# Substitutions in an antibody Fv against ferrous iron transport protein A

The target is ferrous iron transport protein A from Acidobacteriota.

Target sequence: MNLYQARSLSLLRISLISGGWGVRRNLNQLGLHVGDEISVVRKAPFGGPLVVDTRGHRVAIGRRLAEKIGVEVLP

Starting Fv, with VH and VL each numbered sequentially: VH: QVQLVQSGAEVKKPGSSVKVSCKASGGTFSIYTDSWVRQAPGQGLEWMGGITSTFGTTNYAQKFQGRVTITADESTSTAYMELSSLRSEDTAVYYCARVGYDTDNGRVDNDDFEMIWGQGTTVTVSS VL: QSALTQPASVSASPGQSITISCTGTSSDVGAYDYVSWYQQHPGKAPKLLIFDVSERPSGVSHRFSGSKSGNTASLTISGLQAEDEADYYCASQGDDDDVVFGTGTKVTVL

The predicted pose of the binder on its target:
Amino acid sequence: MNLYQARSLSLLRISLISGGWGVRRNLNQLGLHVGDEISVVRKAPFGGPLVVDTRGHRVAIGRRLAEKIGVEVLP
Amino acid sequence: QVQLVQSGAEVKKPGSSVKVSCKASGGTFSIYTDSWVRQAPGQGLEWMGGITSTFGTTNYAQKFQGRVTITADESTSTAYMELSSLRSEDTAVYYCARVGYDTDNGRVDNDDFEMIWGQGTTVTVSS
Amino acid sequence: QSALTQPASVSASPGQSITISCTGTSSDVGAYDYVSWYQQHPGKAPKLLIFDVSERPSGVSHRFSGSKSGNTASLTISGLQAEDEADYYCASQGDDDDVVFGTGTKVTVL
Repeated sequence: MNLYQARSLSLLRISLISGGWGVRRNLNQLGLHVGDEISVVRKAPFGGPLVVDTRGHRVAIGRRLAEKIGVEVLP
Repeated sequence: QVQLVQSGAEVKKPGSSVKVSCKASGGTFSIYTDSWVRQAPGQGLEWMGGITSTFGTTNYAQKFQGRVTITADESTSTAYMELSSLRSEDTAVYYCARVGYDTDNGRVDNDDFEMIWGQGTTVTVSS
Repeated sequence: QSALTQPASVSASPGQSITISCTGTSSDVGAYDYVSWYQQHPGKAPKLLIFDVSERPSGVSHRFSGSKSGNTASLTISGLQAEDEADYYCASQGDDDDVVFGTGTKVTVL
């Protein structure tokens, strides 16, 4: 599934980044990489951006970018 | 502090189109989505679609696919919704709404977003 | 894409509590925590009261609370006040991010 589909407070691992160098560059600037463990803290209504926690930091991710991040739910 | 100001009321004939504007003023959001919601007289709310910030992706409710076009002009801080092939049942108040964050390089100090609504635009479709 | 089912009206006296139900399906309300609630006074734009099932935005009274069980979300208004007289709508989202509103509930303060 992609990050935008994930439930709030689920523990996740980034498994895949789909898209070109622009997507990877944006994620790198946010400190997000394949293999990272993250959680979704907030999801704004109406397709608004979401906030993830990554190693104690909170970053906002727009829907377009979140849809390009594949995730796996961690047990 | 941010306000969404919509264009004025419109009276349209069946078969024509309407384009409603929604201008943001009093501040900026770093990352956001602008959505359009309508309400026919005496009826409930109906989501039509939205557009993400920058050169963002549009998403349209299936009911309106093919008749609605949502656009944005960043230089004027204005979003637009155009509805074509108007019918009498399209008579409604049309609202824009913005949901977003003010960020520092993508980082937020808390996880609160803001949701701001425009004042609504009445569109009347009659012969 | 059917609207979420809400009671048409609910009424109570000042100081009482009311609960408004919002019934969807296992594909929307039951599947995801994208439930939000909106208050609308006559002639005004809607106002967000609750998001993520139970979370209040800054500035919303603690008298408003949300919950979910199965395919049904609930908004509770405790300590009912005259200004709570309004229309209330739930909304949900599914996998395709289509927003579906509930049918709406008119709250009357007796």

All structures and effects on binding described here are computed, not measured.

## VH Asn110Asp

VH Asn110Asp, in CDR-H3, gives higher predicted affinity than the starting design and becomes the current lead. Neither side chain holds a steady contact with the target, though VH Phe55 now meets target Arg64 and VH Met115 meets target Pro45. The added negative charge may suit this arginine-rich site, but no direct interaction explains the gain.

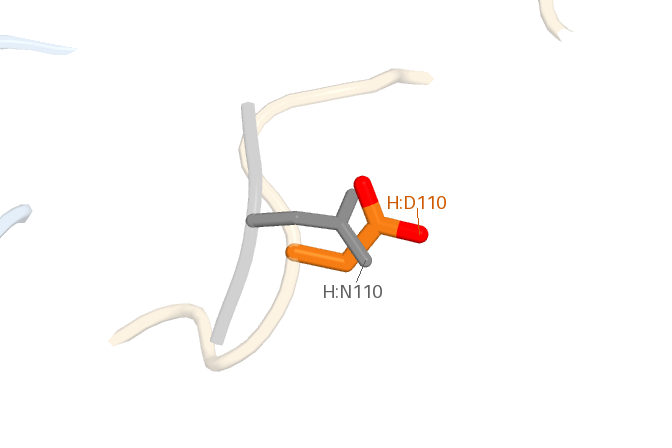
VH Asn110Asp, with the old side chain gray and the new one orange; target residues, blue in close-ups, are too distant to appear here. Each close-up shows one of several predicted models, with close polar atoms joined by dashes; a bond that most other predictions lack is treated as absent in the text.

## VH Thr33Tyr/Gly100Asn

Predicted affinity is lower with VH Thr33Tyr/Gly100Asn. In CDR-H1, the threonine hydrogen-bonds to the backbone of target Gly47, whereas the tyrosine bonds to that of Phe46 and spreads along the target's Phe46–Pro49 loop. The asparagine finds no steady partner, and VH Ile31 loses much of its packing. Crowding is plausible, but either substitution could be responsible.

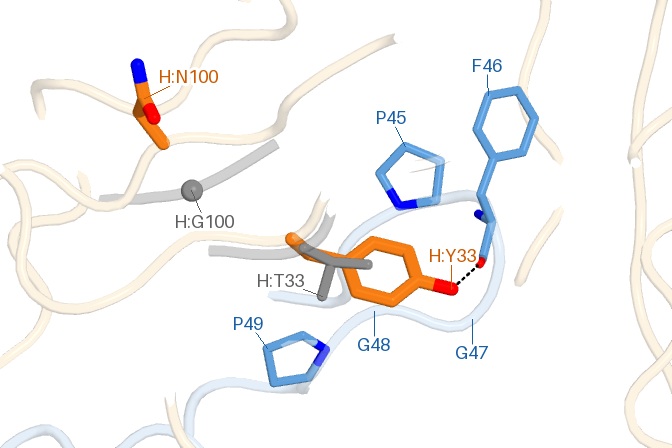
VH Thr33Tyr/Gly100Asn beside target Pro45 through Pro49, with the old binder superimposed on the new pose.

## VH Val108Leu

VH Val108Leu lowers predicted affinity. The CDR-H3 valine rests against target Val51 and Arg58 and makes a main-chain hydrogen bond with Arg58. Leucine also reaches target Val59 and Ala60, but that bond is lost, suggesting that the longer side chain disturbs the backbone pairing.

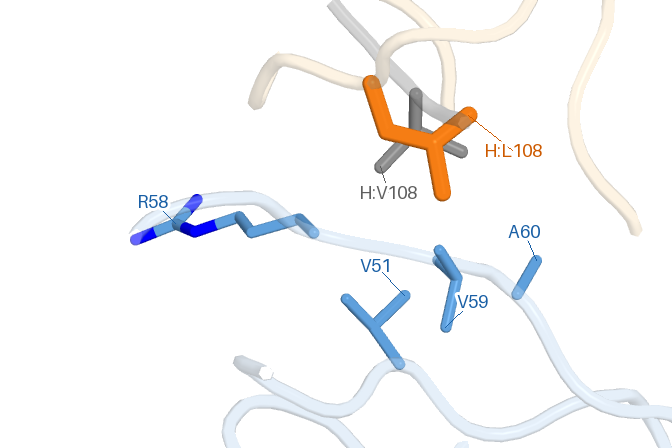
VH Val108Leu with target Val51, Arg58, Val59 and Ala60.

## VL Tyr34Phe

The CDR-L1 variant VL Tyr34Phe has lower predicted affinity than the current lead. The ring still lies against target Lys43, but the hydrogen bond to the backbone of target Ala6 disappears. One possibility is that a large ring without a polar tip sits poorly on this polar patch.

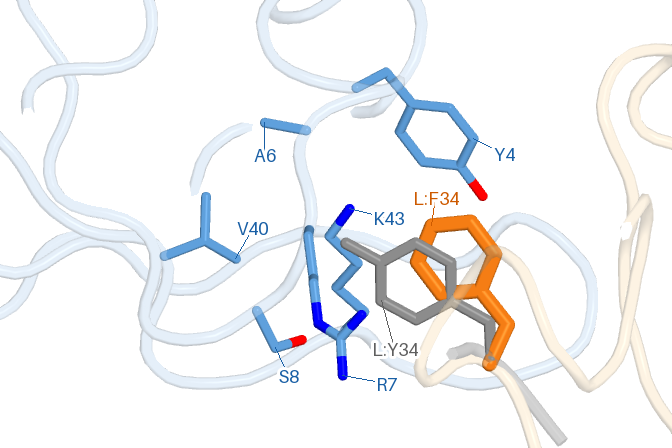
VL Tyr34Phe among target Tyr4, Ala6, Arg7, Ser8, Val40 and Lys43.

## VH Phe113Val/VL Asp33Gln

Together, VH Phe113Val/VL Asp33Gln lower predicted affinity. The CDR-H3 phenylalanine covers target Ala44 and Pro45, while the smaller valine reaches only Ala44. In CDR-L1, glutamine touches target Ser8 but cannot replace the aspartate's salt bridge to target Arg7. Both losses could matter, and this variant does not separate them.

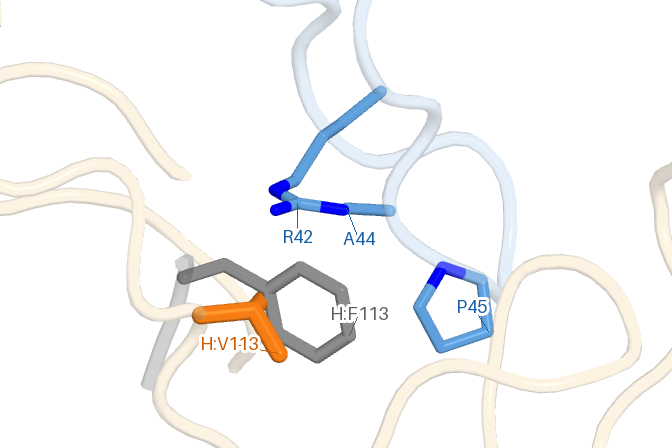
VH Phe113Val with target Arg42, Ala44 and Pro45.

## VL Tyr34Asn

VL Tyr34Asn leaves predicted affinity about unchanged, and the current lead keeps its tyrosine. Asparagine only grazes target Lys43, Ala44 and Pro45 and makes no bond to Ala6. That bond therefore seems dispensable, and its loss alone cannot explain the phenylalanine result.

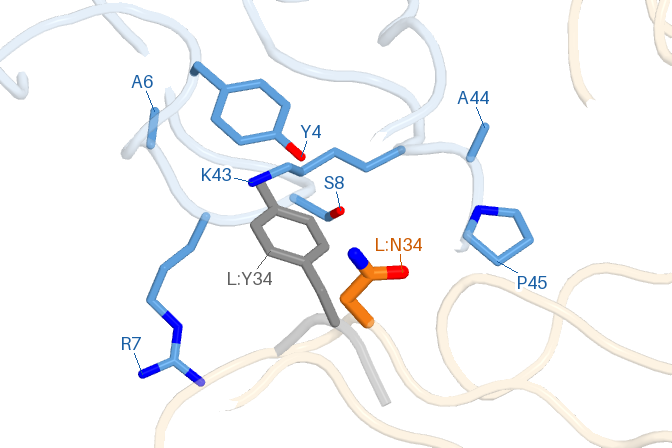
VL Tyr34Asn with nearby target residues, including Ala6, Lys43, Ala44 and Pro45.

## VL Ser36Ile

With VL Ser36Ile, predicted affinity is far lower. The serine, at the end of CDR-L1, just brushes target Pro45. A bulky, branched side chain may not fit there, but the variant's complex cannot be modelled reliably, so its contacts are unknown.

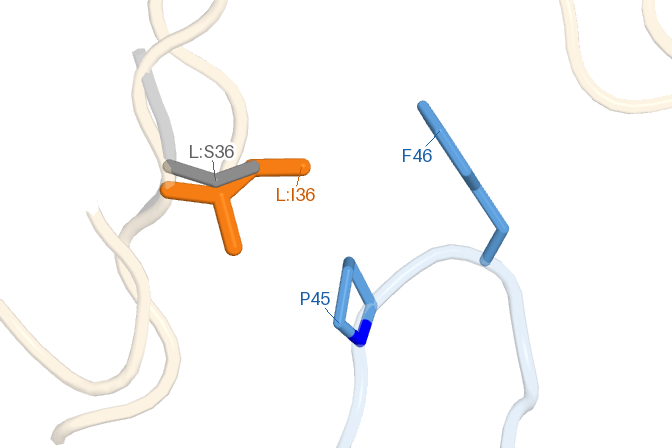
VL Ser36Ile with target Pro45 and Phe46.

## VH Tyr32His

VH Tyr32His, in CDR-H1, comes out lower in predicted affinity. Both rings make only glancing contact with target Pro49, but their neighbours change: VH Ile31 leaves target Ile61 and Gly62, and VH Thr33 loses its hydrogen bond to target Gly47. The tyrosine may help hold the loop in shape.

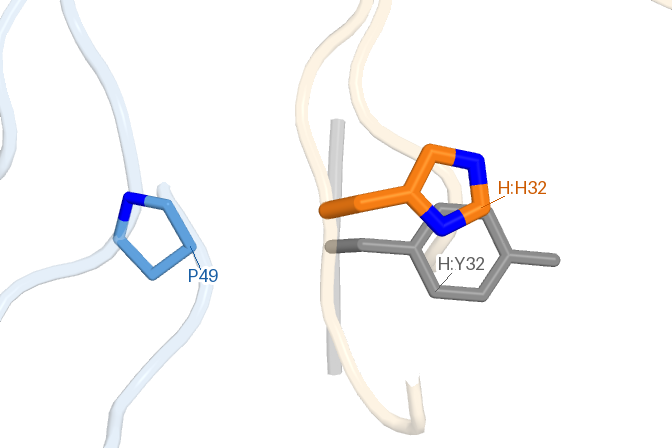
VH Tyr32His beside target Pro49.

## VL Asp33Asn

Predicted affinity is lower for VL Asp33Asn. Asparagine is nearly the same size as aspartate but neutral, and the salt bridge to target Arg7 fades to a marginal contact. This points to the charge as useful, although VH Arg107 also loses a hydrogen bond to target His57.

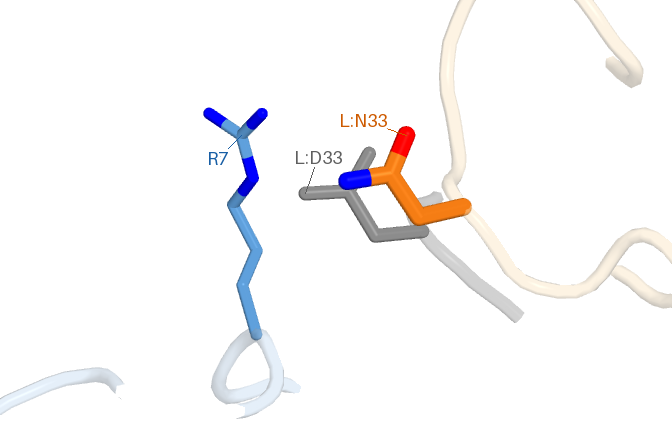
VL Asp33Asn beside target Arg7.

## VH Tyr32Leu

VH Tyr32Leu yields lower predicted affinity. Leucine gives up the light touch on target Pro49, and VH Ile31 and Thr33 lose the same contacts as they do with histidine. Seeing this with such different replacements strengthens the case that tyrosine supports CDR-H1.

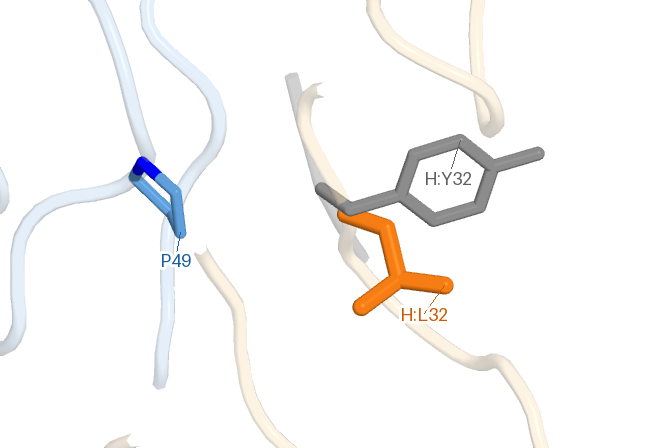
VH Tyr32Leu beside target Pro49.

## VH Gly106Phe

The variant VH Gly106Phe has much lower predicted affinity. This CDR-H3 position keeps its main-chain hydrogen bond to target Ala60, and the new ring reaches target Leu30. However, VH Arg107 loses its bond to target His57, and VH Ile31 parts from target Ile61 and Gly62. The loop probably depends on glycine's small size or backbone freedom.

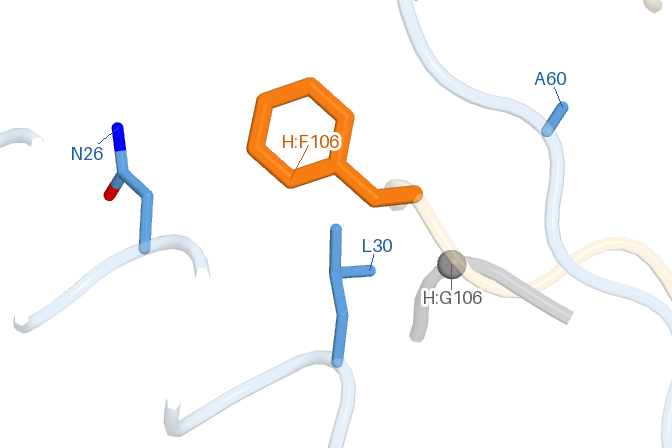
VH Gly106Phe with target Asn26, Leu30 and Ala60.

## VH Thr103Ser

Removing a methyl group from CDR-H3 with VH Thr103Ser lowers predicted affinity. Threonine just reaches target Ala60, and serine has no steady contact. Some packing is lost elsewhere, including VH Phe55 against target Arg64, but the local change explains little.

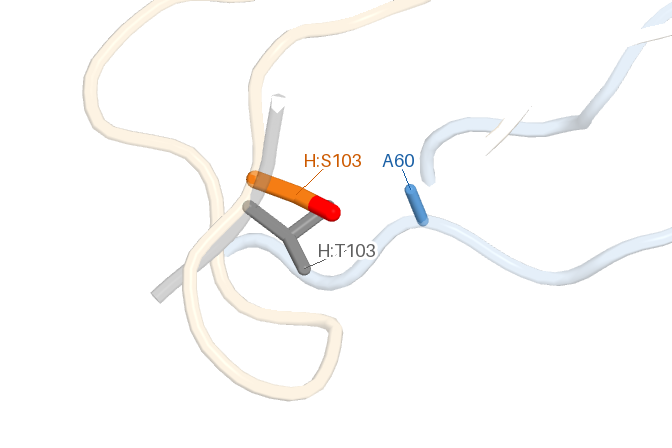
VH Thr103Ser beside target Ala60.

## VH Ile31Leu/Val108Ile

For VH Ile31Leu/Val108Ile, predicted affinity is lower than the current lead's. Leucine stays against target Pro49, Ala60 and Gly62 but misses Ile61. The new isoleucine preserves valine's contacts, including the backbone bond to target Arg58, perhaps because both are β-branched. These modest differences do not reveal which substitution carries the cost.

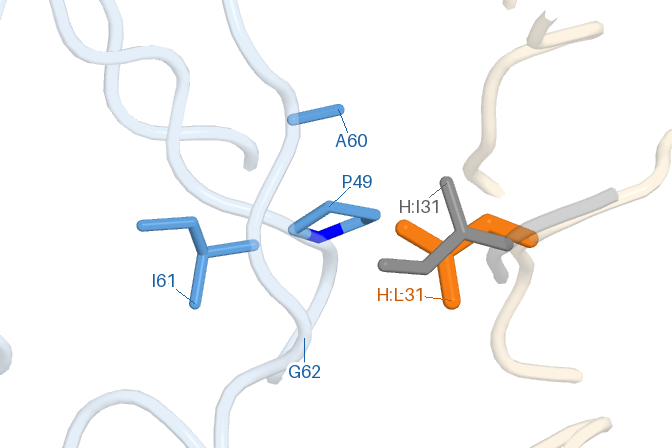
VH Ile31Leu with target Pro49, Ala60, Ile61 and Gly62.

## VH Tyr32Arg/Ser35Ile

VH Tyr32Arg/Ser35Ile sends predicted affinity far lower. Arginine finds no steady partner, and VH Ile31 and Thr33 suffer the losses seen with the other VH Tyr32 replacements. Isoleucine still touches target Phe46 but cannot make serine's hydrogen bond to its backbone. The two effects may add up, though neither is isolated here.

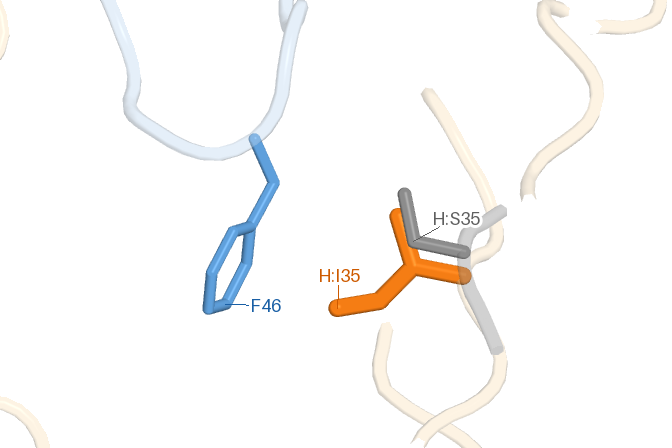
VH Ser35Ile beside target Phe46.

## VH Phe113Glu

Lower predicted affinity follows from VH Phe113Glu. The packing against target Ala44 and Pro45 vanishes, and a new salt bridge from neighbouring VH Glu114 to target Arg42 apparently does not compensate. As the valine-containing variant also suggests, this nonpolar patch seems to prefer a broad hydrophobic ring.

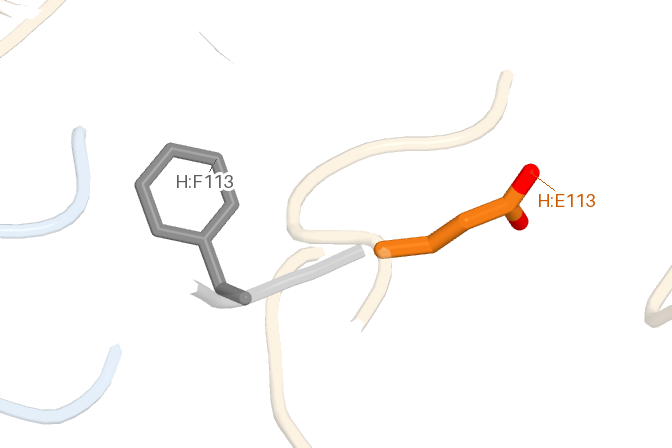
VH Phe113Glu, with the old binder superimposed on the new pose and no target residue near enough to draw.

## VH Gly100Arg

Predicted affinity is much lower with VH Gly100Arg. The CDR-H3 glycine lies just within reach of target Pro49, whereas arginine makes no steady contact. VH Ile31 and Thr33 both lose packing, so the long side chain may displace CDR-H1. Its positive charge may also suit this basic site poorly.

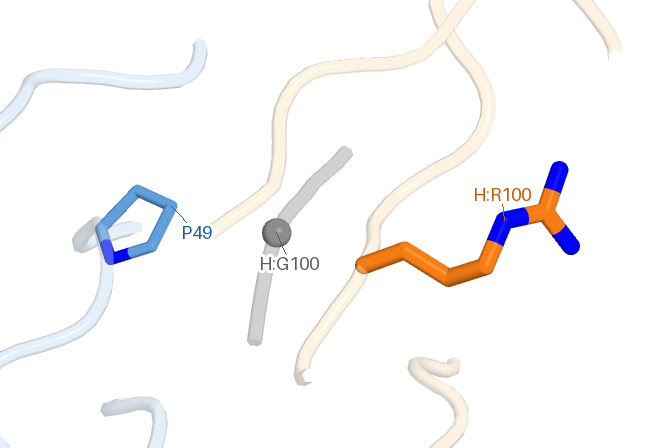
VH Gly100Arg beside target Pro49.

## VH Tyr101Glu

VH Tyr101Glu gives higher predicted affinity and joins VH Asn110Asp in the current lead. Glutamate retains this CDR-H3 position's contacts with target Pro49, Val51 and Ala60 and adds a salt bridge to target Arg42. Its methylene groups seem to stand in for the ring while its carboxylate pairs with the charge nearby. VH Ile31 loses contact with target Ala60 and Ile61, so that packing appears not to be essential.

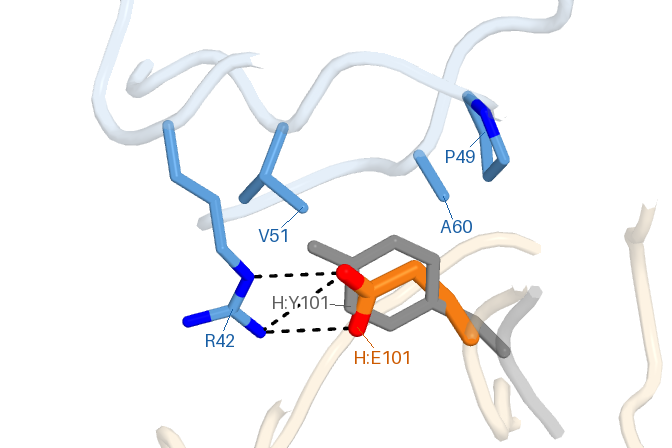
VH Tyr101Glu with target Arg42, Pro49, Val51 and Ala60.

## VL Tyr34Pro/Gln93Asp

With VL Tyr34Pro/Gln93Asp, predicted affinity is higher, and both substitutions are carried forward. Before the change, both residues hydrogen-bond to target Tyr4. Proline keeps only the contact with target Lys43, while the CDR-L3 aspartate settles against target Pro45 and bonds to the backbone of Phe46 and Gly47. A carboxylate is well suited to accepting hydrogen bonds from a loop's exposed amides.

Nearby, VL Asp33 switches its salt bridge from target Arg7 to Arg63, and the backbones of VL Tyr32 and VL Gly94 gain bonds to target Lys43 and Arg63, respectively. The gain belongs to the pair, since neither substitution is tested alone.

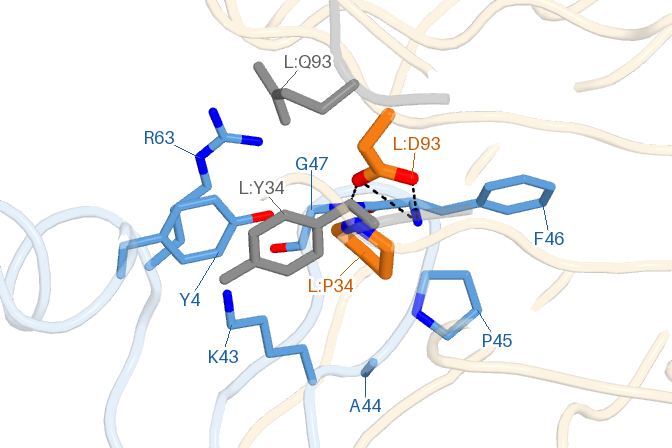
VL Tyr34Pro/Gln93Asp with target Tyr4, Lys43 through Gly47, and Arg63.

## VH Tyr101Glu/Asn110Asp with VL Tyr34Pro/Gln93Asp

The best design carries these four substitutions. Its predicted affinity is far higher than that of the starting Fv, and its interface is modelled with confidence.

Final sequence: VH: QVQLVQSGAEVKKPGSSVKVSCKASGGTFSIYTDSWVRQAPGQGLEWMGGITSTFGTTNYAQKFQGRVTITADESTSTAYMELSSLRSEDTAVYYCARVGEDTDNGRVDDDDFEMIWGQGTTVTVSS VL: QSALTQPASVSASPGQSITISCTGTSSDVGAYDPVSWYQQHPGKAPKLLIFDVSERPSGVSHRFSGSKSGNTASLTISGLQAEDEADYYCASDGDDDDVVFGTGTKVTVL

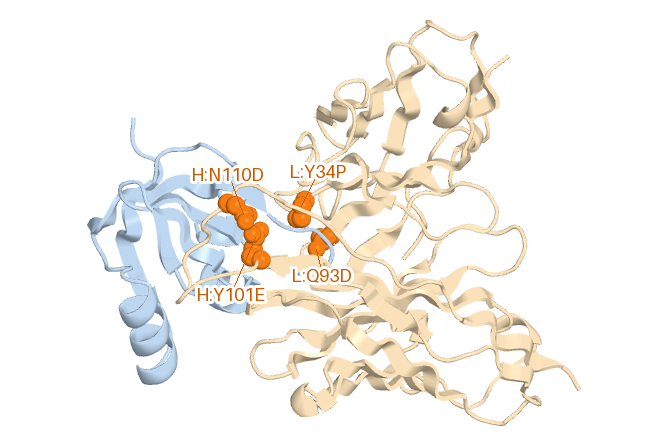
The whole final complex, with the target pale blue, the Fv pale orange and side chains that differ from the start as orange spheres.

## What this target wants from a binder

The predictions favor a hydrophobic pocket for target Pro45 and Phe46. VH Met115 and Trp117 and VL Tyr38, Val99 and Phe101 surround the target's phenylalanine, while the ring of VH Phe113 covers target Ala44 and Pro45. Short polar side chains, VH Thr33 and VL Asp93, hydrogen-bond to the same loop's backbone. Alongside it, VH Gly106 and Val108 pair with the main chain of target Ala60 and Arg58, and are best kept as glycine and valine.

Around this core, the models favor acidic residues facing the target's arginines: VH Glu101 to Arg42, VH Asp111 to Arg58, VL Asp33 to Arg63, and VL Asp97 to Arg63 and Arg64. VH Asp110 is also favored, without a steady contact.

The predictions argue against neutralizing VL Asp33, trading the ring of VH Phe113 for a charge, or replacing VH Tyr32 or Thr103 just because they make little contact. Above all, they disfavor bulk at small positions: every large drop in predicted affinity involves enlarging VH Gly100, VH Gly106, VL Ser36 or, as part of a pair, VH Ser35.